# Nanobody mutations against an Hpt domain-containing protein, explained one at a time

The target is an Hpt domain-containing protein from Georgenia.

Target sequence: MVDRSSVTQLLGEVGATATAGMIDRFLDMLPARVARLRRAVAAGELPELRDATLSLGCSATMLGAHPLAAACERCRTTDRASAQTALAEVERVAPLTSQELLSALPGLSSGR

Starting nanobody, with residues numbered sequentially along the chain: EVQLVESGGGLVQAGGSLRLSCVASGITIGSRTMAWYRQPPGNERDWVATIHREITVYADSVKGRFTVSRDNAKNTLYLQMNSLEPEDTATYYCWDFRSKIWGQGTLVTVSS

Here is the predicted structure of the unmutated complex.
Amino acid sequence: MVDRSSVTQLLGEVGATATAGMIDRFLDMLPARVARLRRAVAAGELPELRDATLSLGCSATMLGAHPLAAACERCRTTDRASAQTALAEVERVAPLTSQELLSALPGLSSGR
Amino acid sequence: EVQLVESGGGLVQAGGSLRLSCVASGITIGSRTMAWYRQPPGNERDWVATIHREITVYADSVKGRFTVSRDNAKNTLYLQMNSLEPEDTATYYCWDFRSKIWGQGTLVTVSS
Repeated sequence: MVDRSSVTQLLGEVGATATAGMIDRFLDMLPARVARLRRAVAAGELPELRDATLSLGCSATMLGAHPLAAACERCRTTDRASAQTALAEVERVAPLTSQELLSALPGLSSGR
Repeated sequence: EVQLVESGGGLVQAGGSLRLSCVASGITIGSRTMAWYRQPPGNERDWVATIHREITVYADSVKGRFTVSRDNAKNTLYLQMNSLEPEDTATYYCWDFRSKIWGQGTLVTVSS
């Protein structure tokens, strides 16, 4: 779910403390971002769905969460008939992505 | 000032169970990324488990036997340890990723 080379690149660009902070903030905000997508789909509001995926998809790409980024892209480009299927993929992948990102934190913050 | 105080350690026979507590002050642990680490005698600290909201991840050596939870009303993090083995003997520490504060630790000794 998470490409380690993207996390390693981020670590080299901004350091371990900043990378861990980005992961922590992403995990903290993820439930609300998924809920926003869910509300947009339930309301049939494709423009809102596209807006709701913008920062989530970008953050997922930056952190190497490519399956989540791809699921977000499908949501961004979906039509009304396929929107529920696109949302279901985000909802399936998001907790797996969270688990992998959370597993990465000890190596970034242990102070070794 | 942030303080973490672990308790609940002691002597237990192999196969037994023990529940550790980590009482926090100076922070509210509810949405914090928190972890348990352990330091076996004469060895380096090893990561045990991490929790962020409802998401938990565990080191392979404890998966299925240990469970992390928290009680936000008591501002307390727990580690439930079941099916204990002599290799689990260590001083156990809780850790707050944001403040980078360790507790003083609580000793768990598992006899064969």

Every structure, contact and binding outcome below was computed by a model; nothing was measured at the bench.

## Position 97 and the loops around it

With the starting design as the reference, the first candidate was S31D/I55Q/T56A/F97D, and it was predicted to be deleterious. F97, in the nanobody's CDR3, had rested against the target's L105 and S109, while I55 in CDR2 covered the target's Q99 and L102. S31 (CDR1) and T56 (CDR2) made only slight contact with D28 and Q99. The model found no reliable arrangement for the variant. Swapping two nonpolar side chains for polar or charged ones probably hurt, but four mutations came together and none can be singled out. The reference stayed as it was.

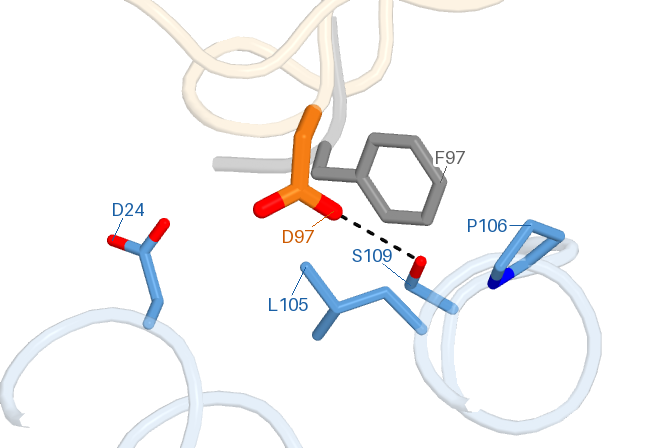
F97D on the nanobody, with the old side chain in gray, the new one in orange and the target's D24, L105, P106 and S109 in blue. Only one of the repeated predictions is pictured each time, with dashes for its possible hydrogen bonds; the text follows the consensus of the predictions, so the two can differ.

The next candidate carried F97T alone, and it was a poorer predicted binder than the reference. The same CDR3 phenylalanine, with its contacts to the target's L105 and S109, gave way to a much smaller, more polar side chain, and the model could not place the result with confidence. Since this was a single mutation, the loss belongs to position 97. The likely reason is size: threonine has too little nonpolar surface to cover L105 as an aromatic ring does. The starting design remained the reference.

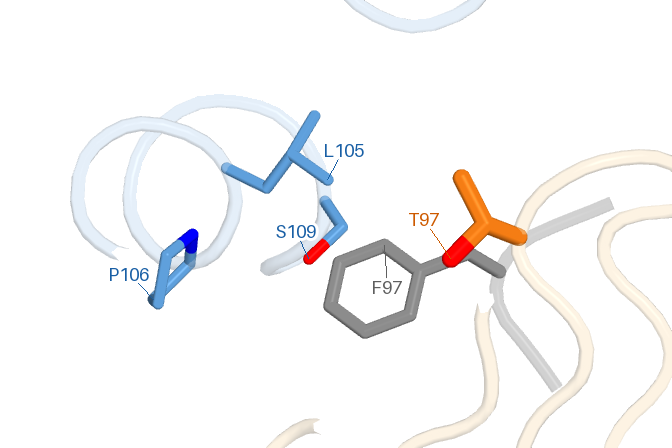
F97T on the nanobody, shown with the target's L105, P106 and S109.

## Polar and charged contacts of CDR2 and CDR1

H52F came next, in CDR2, and the model rated it less likely to bind. H52 had sat against the target's L27, D28 and L102, a patch that is part greasy and part acidic. No trustworthy pose came back for the phenylalanine version, so its new contacts are unknown. One inference is that histidine's polar ring suits the neighborhood of D28 better than a purely nonpolar ring of greater size. The mutation was not kept.

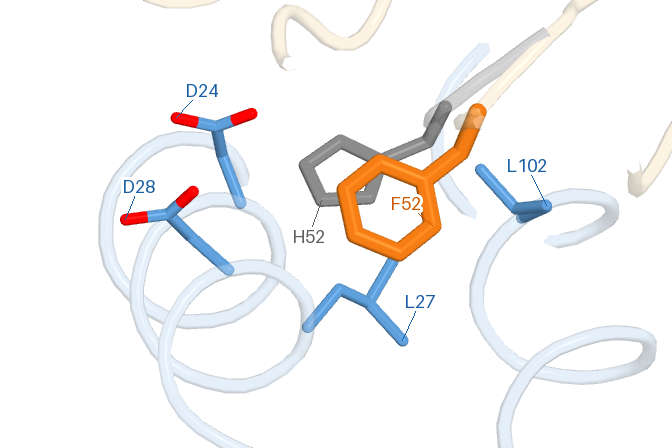
H52F on the nanobody, shown with the target's D24, L27, D28 and L102.

R53E, also in CDR2, was predicted to destabilize the complex. In the reference, the R53 side chain formed a salt bridge with the target's D28, hydrogen-bonded to that residue's backbone, and lay against P31. Glutamate reverses the charge, so an attraction to D28 would be expected to become a repulsion. That is a sufficient explanation on simple electrostatics, although the model gave no dependable pose in which to see it. R53 stayed in the reference.

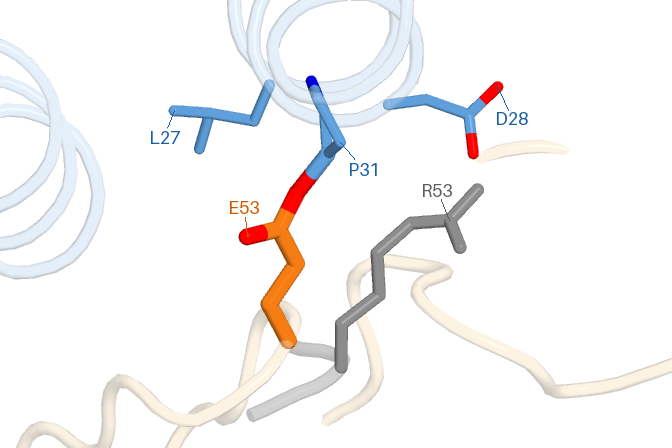
R53E on the nanobody, shown with the target's L27, D28 and P31.

In CDR1, T33E was tried by itself, and the modelled interaction got weaker. T33 had been hydrogen-bonded to the target's D24 through its side chain. Glutamate can hydrogen-bond too, but it brings a negative charge up to an aspartate, and that like-charge pairing is the probable problem. Once more the variant's placement was uncertain, and the reference did not change.

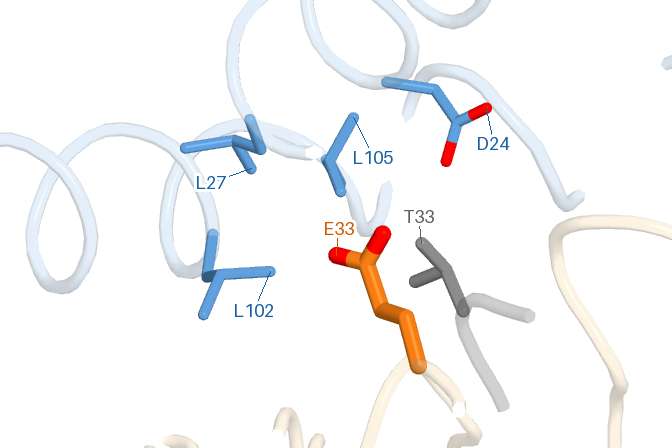
T33E on the nanobody, shown with the target's D24, L27, L102 and L105.

## CDR3 and the L102 side of CDR2

The candidate S31G/T50D/F97R/R98K was predicted to be deleterious. T50 in CDR2 had packed against the target's L102, F97 against L105 and S109, and R98 in CDR3 had made a salt bridge with D24; S31 contributed little. R98K at least preserved the positive charge. T50D and F97R, by contrast, put charged groups where the reference met leucines, which is a plausible source of the loss. The four changes were not separated, and the interface could not be modelled confidently. None was carried forward.

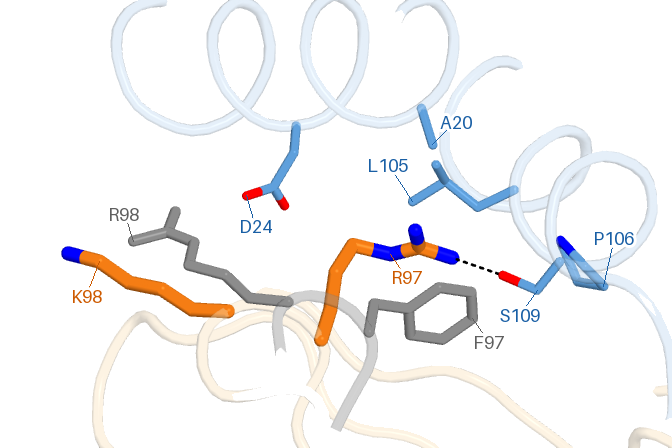
F97R and R98K on the nanobody, shown with the target's A20, D24, L105, P106 and S109.

V57Y/W95S/F97Y/R98Y followed, and this candidate too was less likely to bind, by the model. V57 in CDR2 had covered the target's Q99 and L102, F97 had covered L105 and S109, and W95 in CDR3 had brushed S109. The clearest chemical cost was at position 98, where tyrosine cannot replace arginine's salt bridge with D24. That remains an inference, because the other three mutations were present and no firm pose was obtained. The reference was retained.

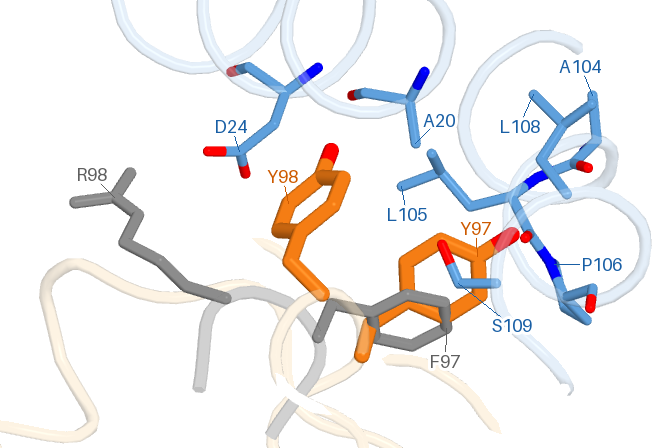
F97Y and R98Y, with the variant laid onto the earlier design's pose, shown with the target's A20, D24, A104, L105, P106, L108 and S109.

K100E, a single CDR3 mutation, was a poorer predicted binder than the reference. K100 had made only a marginal contact with the target's T17, too little to account for the result. Reversing the charge may matter at longer range, since the target presents acidic D24 and D28 to this binder. No charged partner for K100 was seen, however, and the variant's own pose was unreliable. Lysine stayed in place.

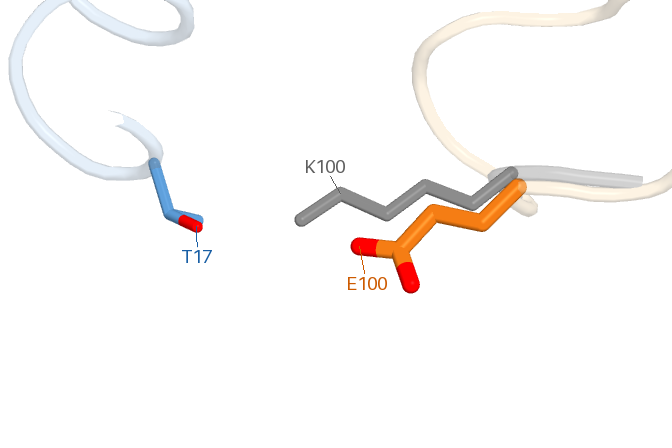
K100E, with the variant laid onto the earlier design's pose, shown with the target's T17.

H52I/V57S, a pair within CDR2, was predicted to destabilize the complex. H52 had touched the target's L27, D28 and L102, and V57 had packed on Q99 and L102. Here the polar residue became nonpolar and the nonpolar one became small and polar, so each probably suited its surroundings less well. Which mutation cost more cannot be told, and the model settled on no clear arrangement. The pair was dropped.

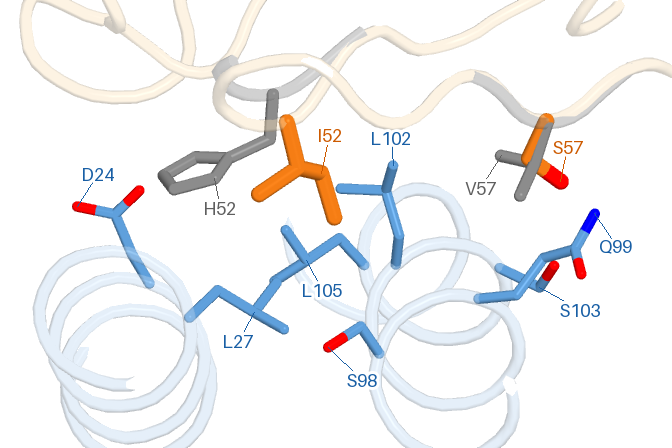
H52I and V57S, with the variant laid onto the earlier design's pose, shown with the target's D24, L27, S98, Q99, L102, S103 and L105.

## Positions 56, 97 and 31

T56N, in CDR2, was predicted to be neutral. T56 had grazed the target's Q99, and N56 did the same. Both side chains are small to medium in size, polar and uncharged, so a similar result is unsurprising at a site with so little contact. With no gain predicted, threonine stayed in the reference.

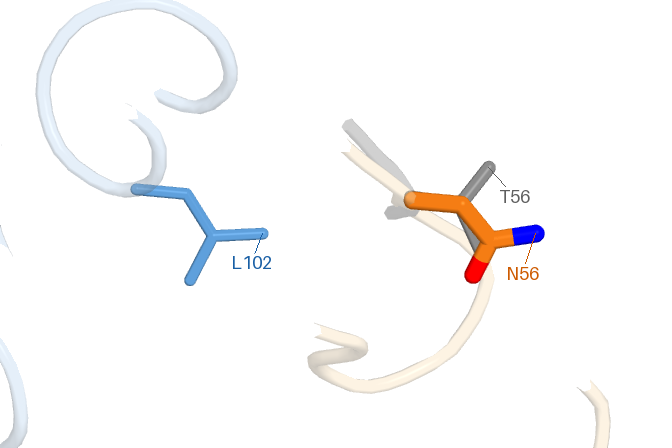
T56N on the nanobody, shown with the target's L102.

F97Y was then tested alone, and it was predicted to be beneficial, so it became the new reference. Y97 kept the contact with the target's L105 but no longer packed on S109. Tyrosine retains the aromatic ring and adds a polar hydroxyl, yet no new hydrogen bond appeared, so the contacts do not explain the gain. The same mutation had been part of the weaker V57Y/W95S/F97Y/R98Y candidate, which suggests that the trouble there came from its companions or from the combination.

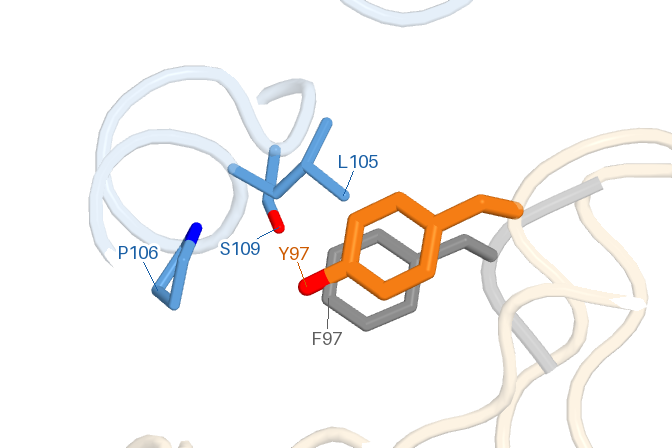
F97Y on the nanobody, shown with the target's L105, P106 and S109.

S31N in CDR1 left predicted binding about the same. The serine had made a faint contact with the target's D28, and asparagine made one just as faint. Asparagine is larger but still uncharged, so it offers D28 no salt bridge. The reference kept S31 along with its new Y97.

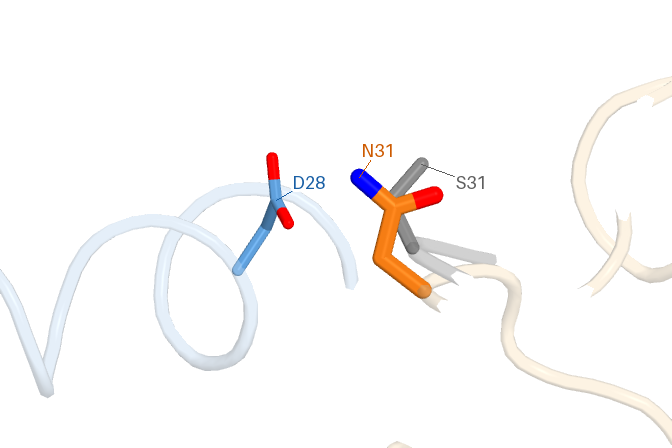
S31N on the nanobody, shown with the target's D28.

## Position 53 with its partners in CDR2 and CDR3

R53W/V57H, both in CDR2, weakened the modelled interaction. In the Y97 reference, R53 still held its salt bridge and backbone hydrogen bond to the target's D28, and V57 still packed on Q99 and L102. Tryptophan can offer bulk but no positive charge for D28, which may explain part of the loss. V57H could have contributed as well, and the variant had no well-defined pose. Neither mutation was adopted.

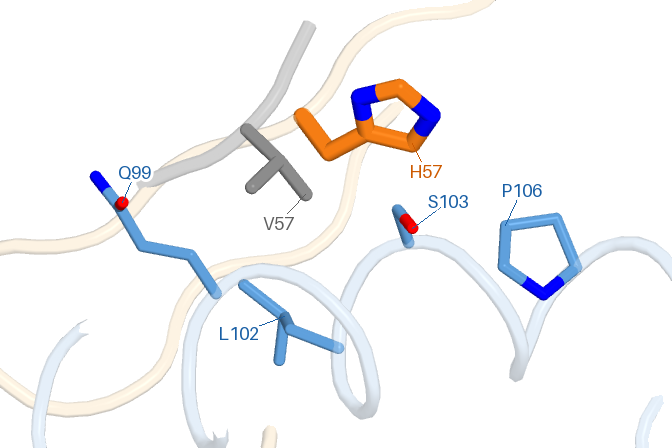
V57H on the nanobody, shown with the target's Q99, L102, S103 and P106.

R53H/Y97F was predicted to be strongly deleterious. Y97F simply undid the previous gain at position 97, where tyrosine had packed on the target's L105. R53H replaced an arginine bound to D28 with a shorter side chain that is mostly uncharged at neutral pH, a likely further cost. How the large drop divides between the two is unknown, and their contacts could not be modelled reliably. The reference held.

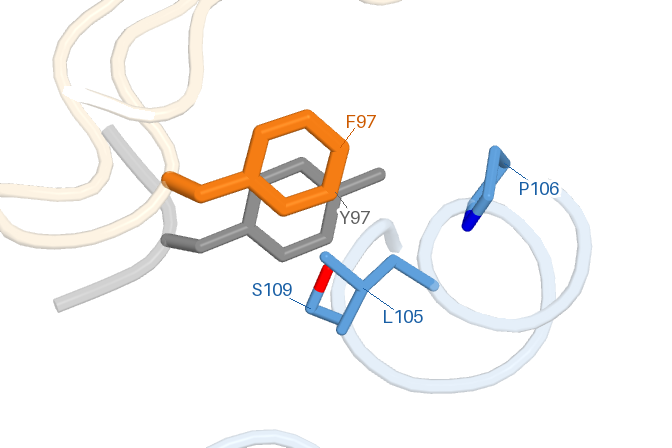
Y97F on the nanobody, shown with the target's L105, P106 and S109.

S31Y/T56H/R98Y/K100Q, spread over all three loops, was a far poorer predicted binder. R98 had by now formed salt bridges with both D24 and D28 of the target, while S31, T56 and K100 made only slight contacts with D28, Q99 and T17. Two positive charges were removed at once, and the loss at position 98 is the easier one to connect with the outcome. Still, the mutations were tested only as a group, without a confident pose to inspect. All four were left out.

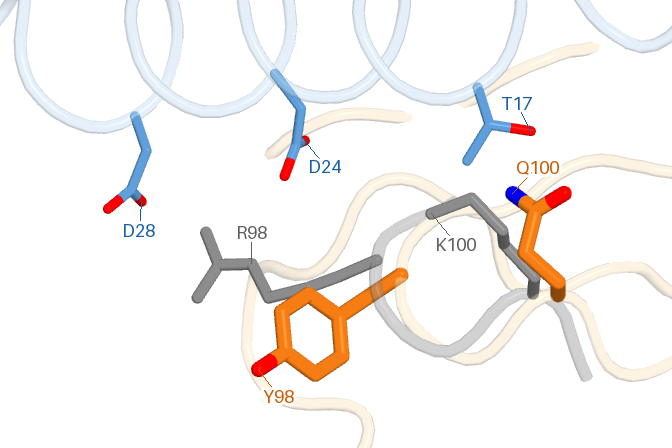
R98Y and K100Q on the nanobody, shown with the target's T17, D24 and D28.

R53Q/Y97L was predicted to stabilize the complex, and it replaced the reference. The contacts do not explain why. Q53 gave up the salt bridge and hydrogen bond to the target's D28, leaving light touches on L27, D28 and P31, while L97 packed on D24 instead of L105. An uncharged residue at 53 was therefore tolerable in this pairing, which tempers any claim that arginine is essential there. The two effects were not separated.

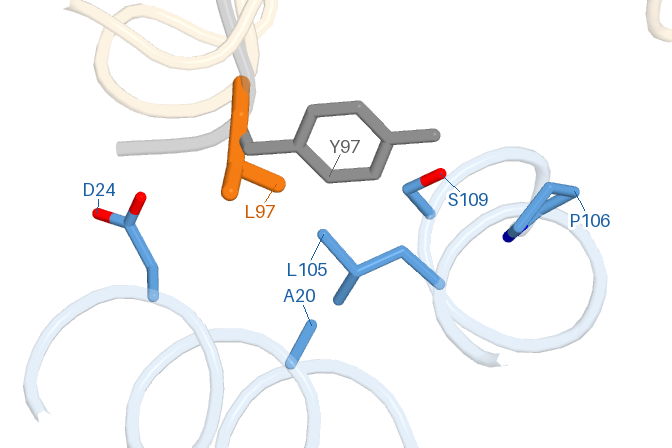
Y97L on the nanobody, shown with the target's A20, D24, L105, P106 and S109.

## CDR1 and CDR2 across the helix, and CDR3 beside them

S31R/R32H/Q53R/I55Y was a better predicted binder and became the reference. R31 gained a salt bridge with the target's D28, and R53 returned to that same aspartate, again hydrogen-bonding to its backbone and packing on P31. Y55 shifted from Q99 and L102 to P95, S98 and Q99, while H32 only skimmed D24. Elsewhere, T33 gained a backbone hydrogen bond to D24, and Y37 in the framework gained a side-chain hydrogen bond to the backbone of L108; W47 let go of P106 and V57 of Q99. Extra positive charge near D28 is a reasonable explanation, but credit cannot be assigned within the group.

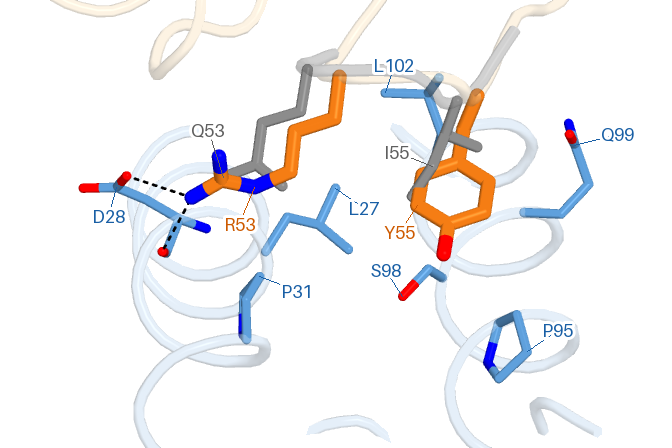
I55Y and Q53R on the nanobody, shown with the target's L27, D28, P31, P95, S98, Q99 and L102.

L97Y, on its own, was predicted to be beneficial and was carried forward. L97 had packed on the target's A20, D24 and L105; Y97 kept A20 and L105 but not D24. The interface also adjusted around it: T33 reached L105, W47 regained P106, and the H52 side chain hydrogen-bonded to the backbone of L27, while Y37 and W47 lost L108. An aromatic ring over A20 and L105 probably suits this spot better than leucine.

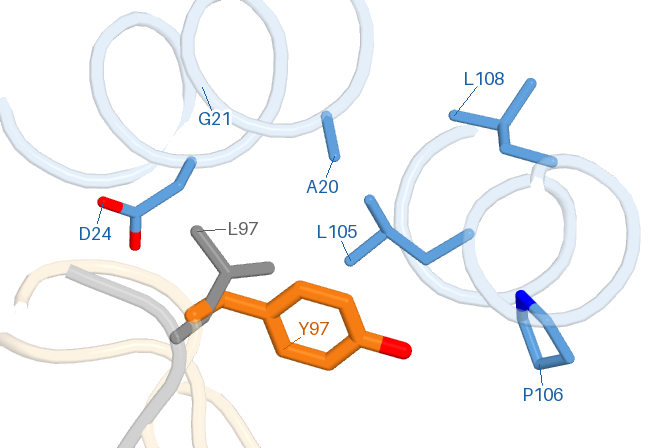
L97Y on the nanobody, shown with the target's A20, G21, D24, L105, P106 and L108.

R31N/H52F/Y97F/R98E was predicted to be far less favorable than the reference. It removed R31's salt bridge to the target's D28, H52's hydrogen bond to L27 and the tyrosine at 97. It also turned R98, which had bridged D24 and D28, into a negative residue. That charge reversal beside two aspartates is probably a major cost, though the other changes may have added to it and the pose was not dependable. The reference was unchanged.

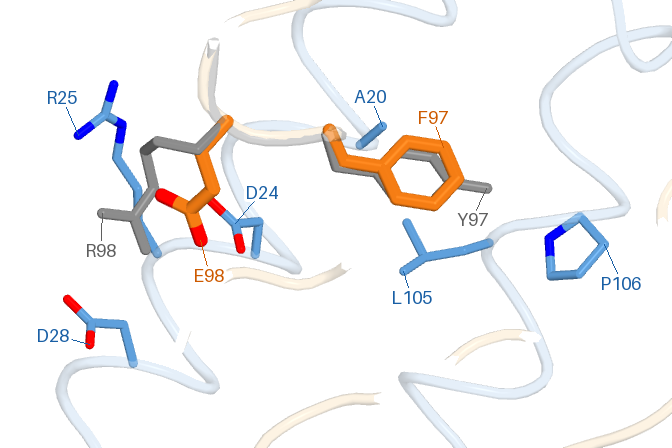
Y97F and R98E, with the variant laid onto the earlier design's pose, shown with the target's A20, D24, R25, D28, L105 and P106.

## The final design

The best design overall was the one reached with L97Y. It differs from the start by S31R, R32H, I55Y and F97Y, and it is predicted to bind far better, with a confidently modelled interface.

Final nanobody sequence: EVQLVESGGGLVQAGGSLRLSCVASGITIGRHTMAWYRQPPGNERDWVATIHREYTVYADSVKGRFTVSRDNAKNTLYLQMNSLEPEDTATYYCWDYRSKIWGQGTLVTVSS

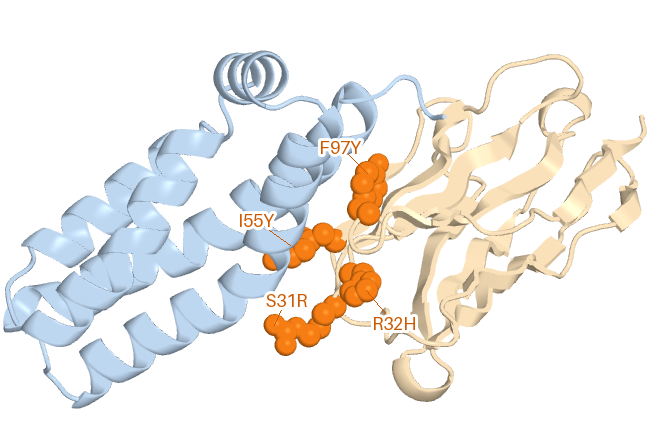
The whole final complex, with the target in pale blue, the binder in pale orange and the side chains that differ from the start as orange spheres.

## What this target wants from a binder

The predictions favor positive charge facing the target's D24 and D28. Arginine at 98 bridges both, and every candidate that replaced it fared worse, though always alongside other mutations. Arginine at 53 suits D28, and R53E was harmful alone, yet glutamine was accepted together with Y97L. Arginine at 31 looks helpful, but it arrived in a group; asparagine there was neutral in the starting loop. Lysine at 100 is worth keeping, since K100E alone was predicted to hurt.

At position 97, the predictions favor tyrosine over A20 and L105. It improved on both phenylalanine and leucine in single changes, while threonine was poor. Position 52 appears to want histidine, with phenylalanine unfavorable alone and isoleucine unfavorable in a pair. T33 should stay a small hydrogen-bonding residue beside D24.

Along P95, S98, Q99 and L102, the final design uses tyrosine at 55, threonine at 50 and valine at 57. Their replacements were tested only in combinations, so these preferences are less certain. Position 56 has some freedom, as T56N was neutral.

Above all, the predictions advise against acidic side chains facing D24 and D28, and against giving up the aromatic residue at 97 for a small polar one.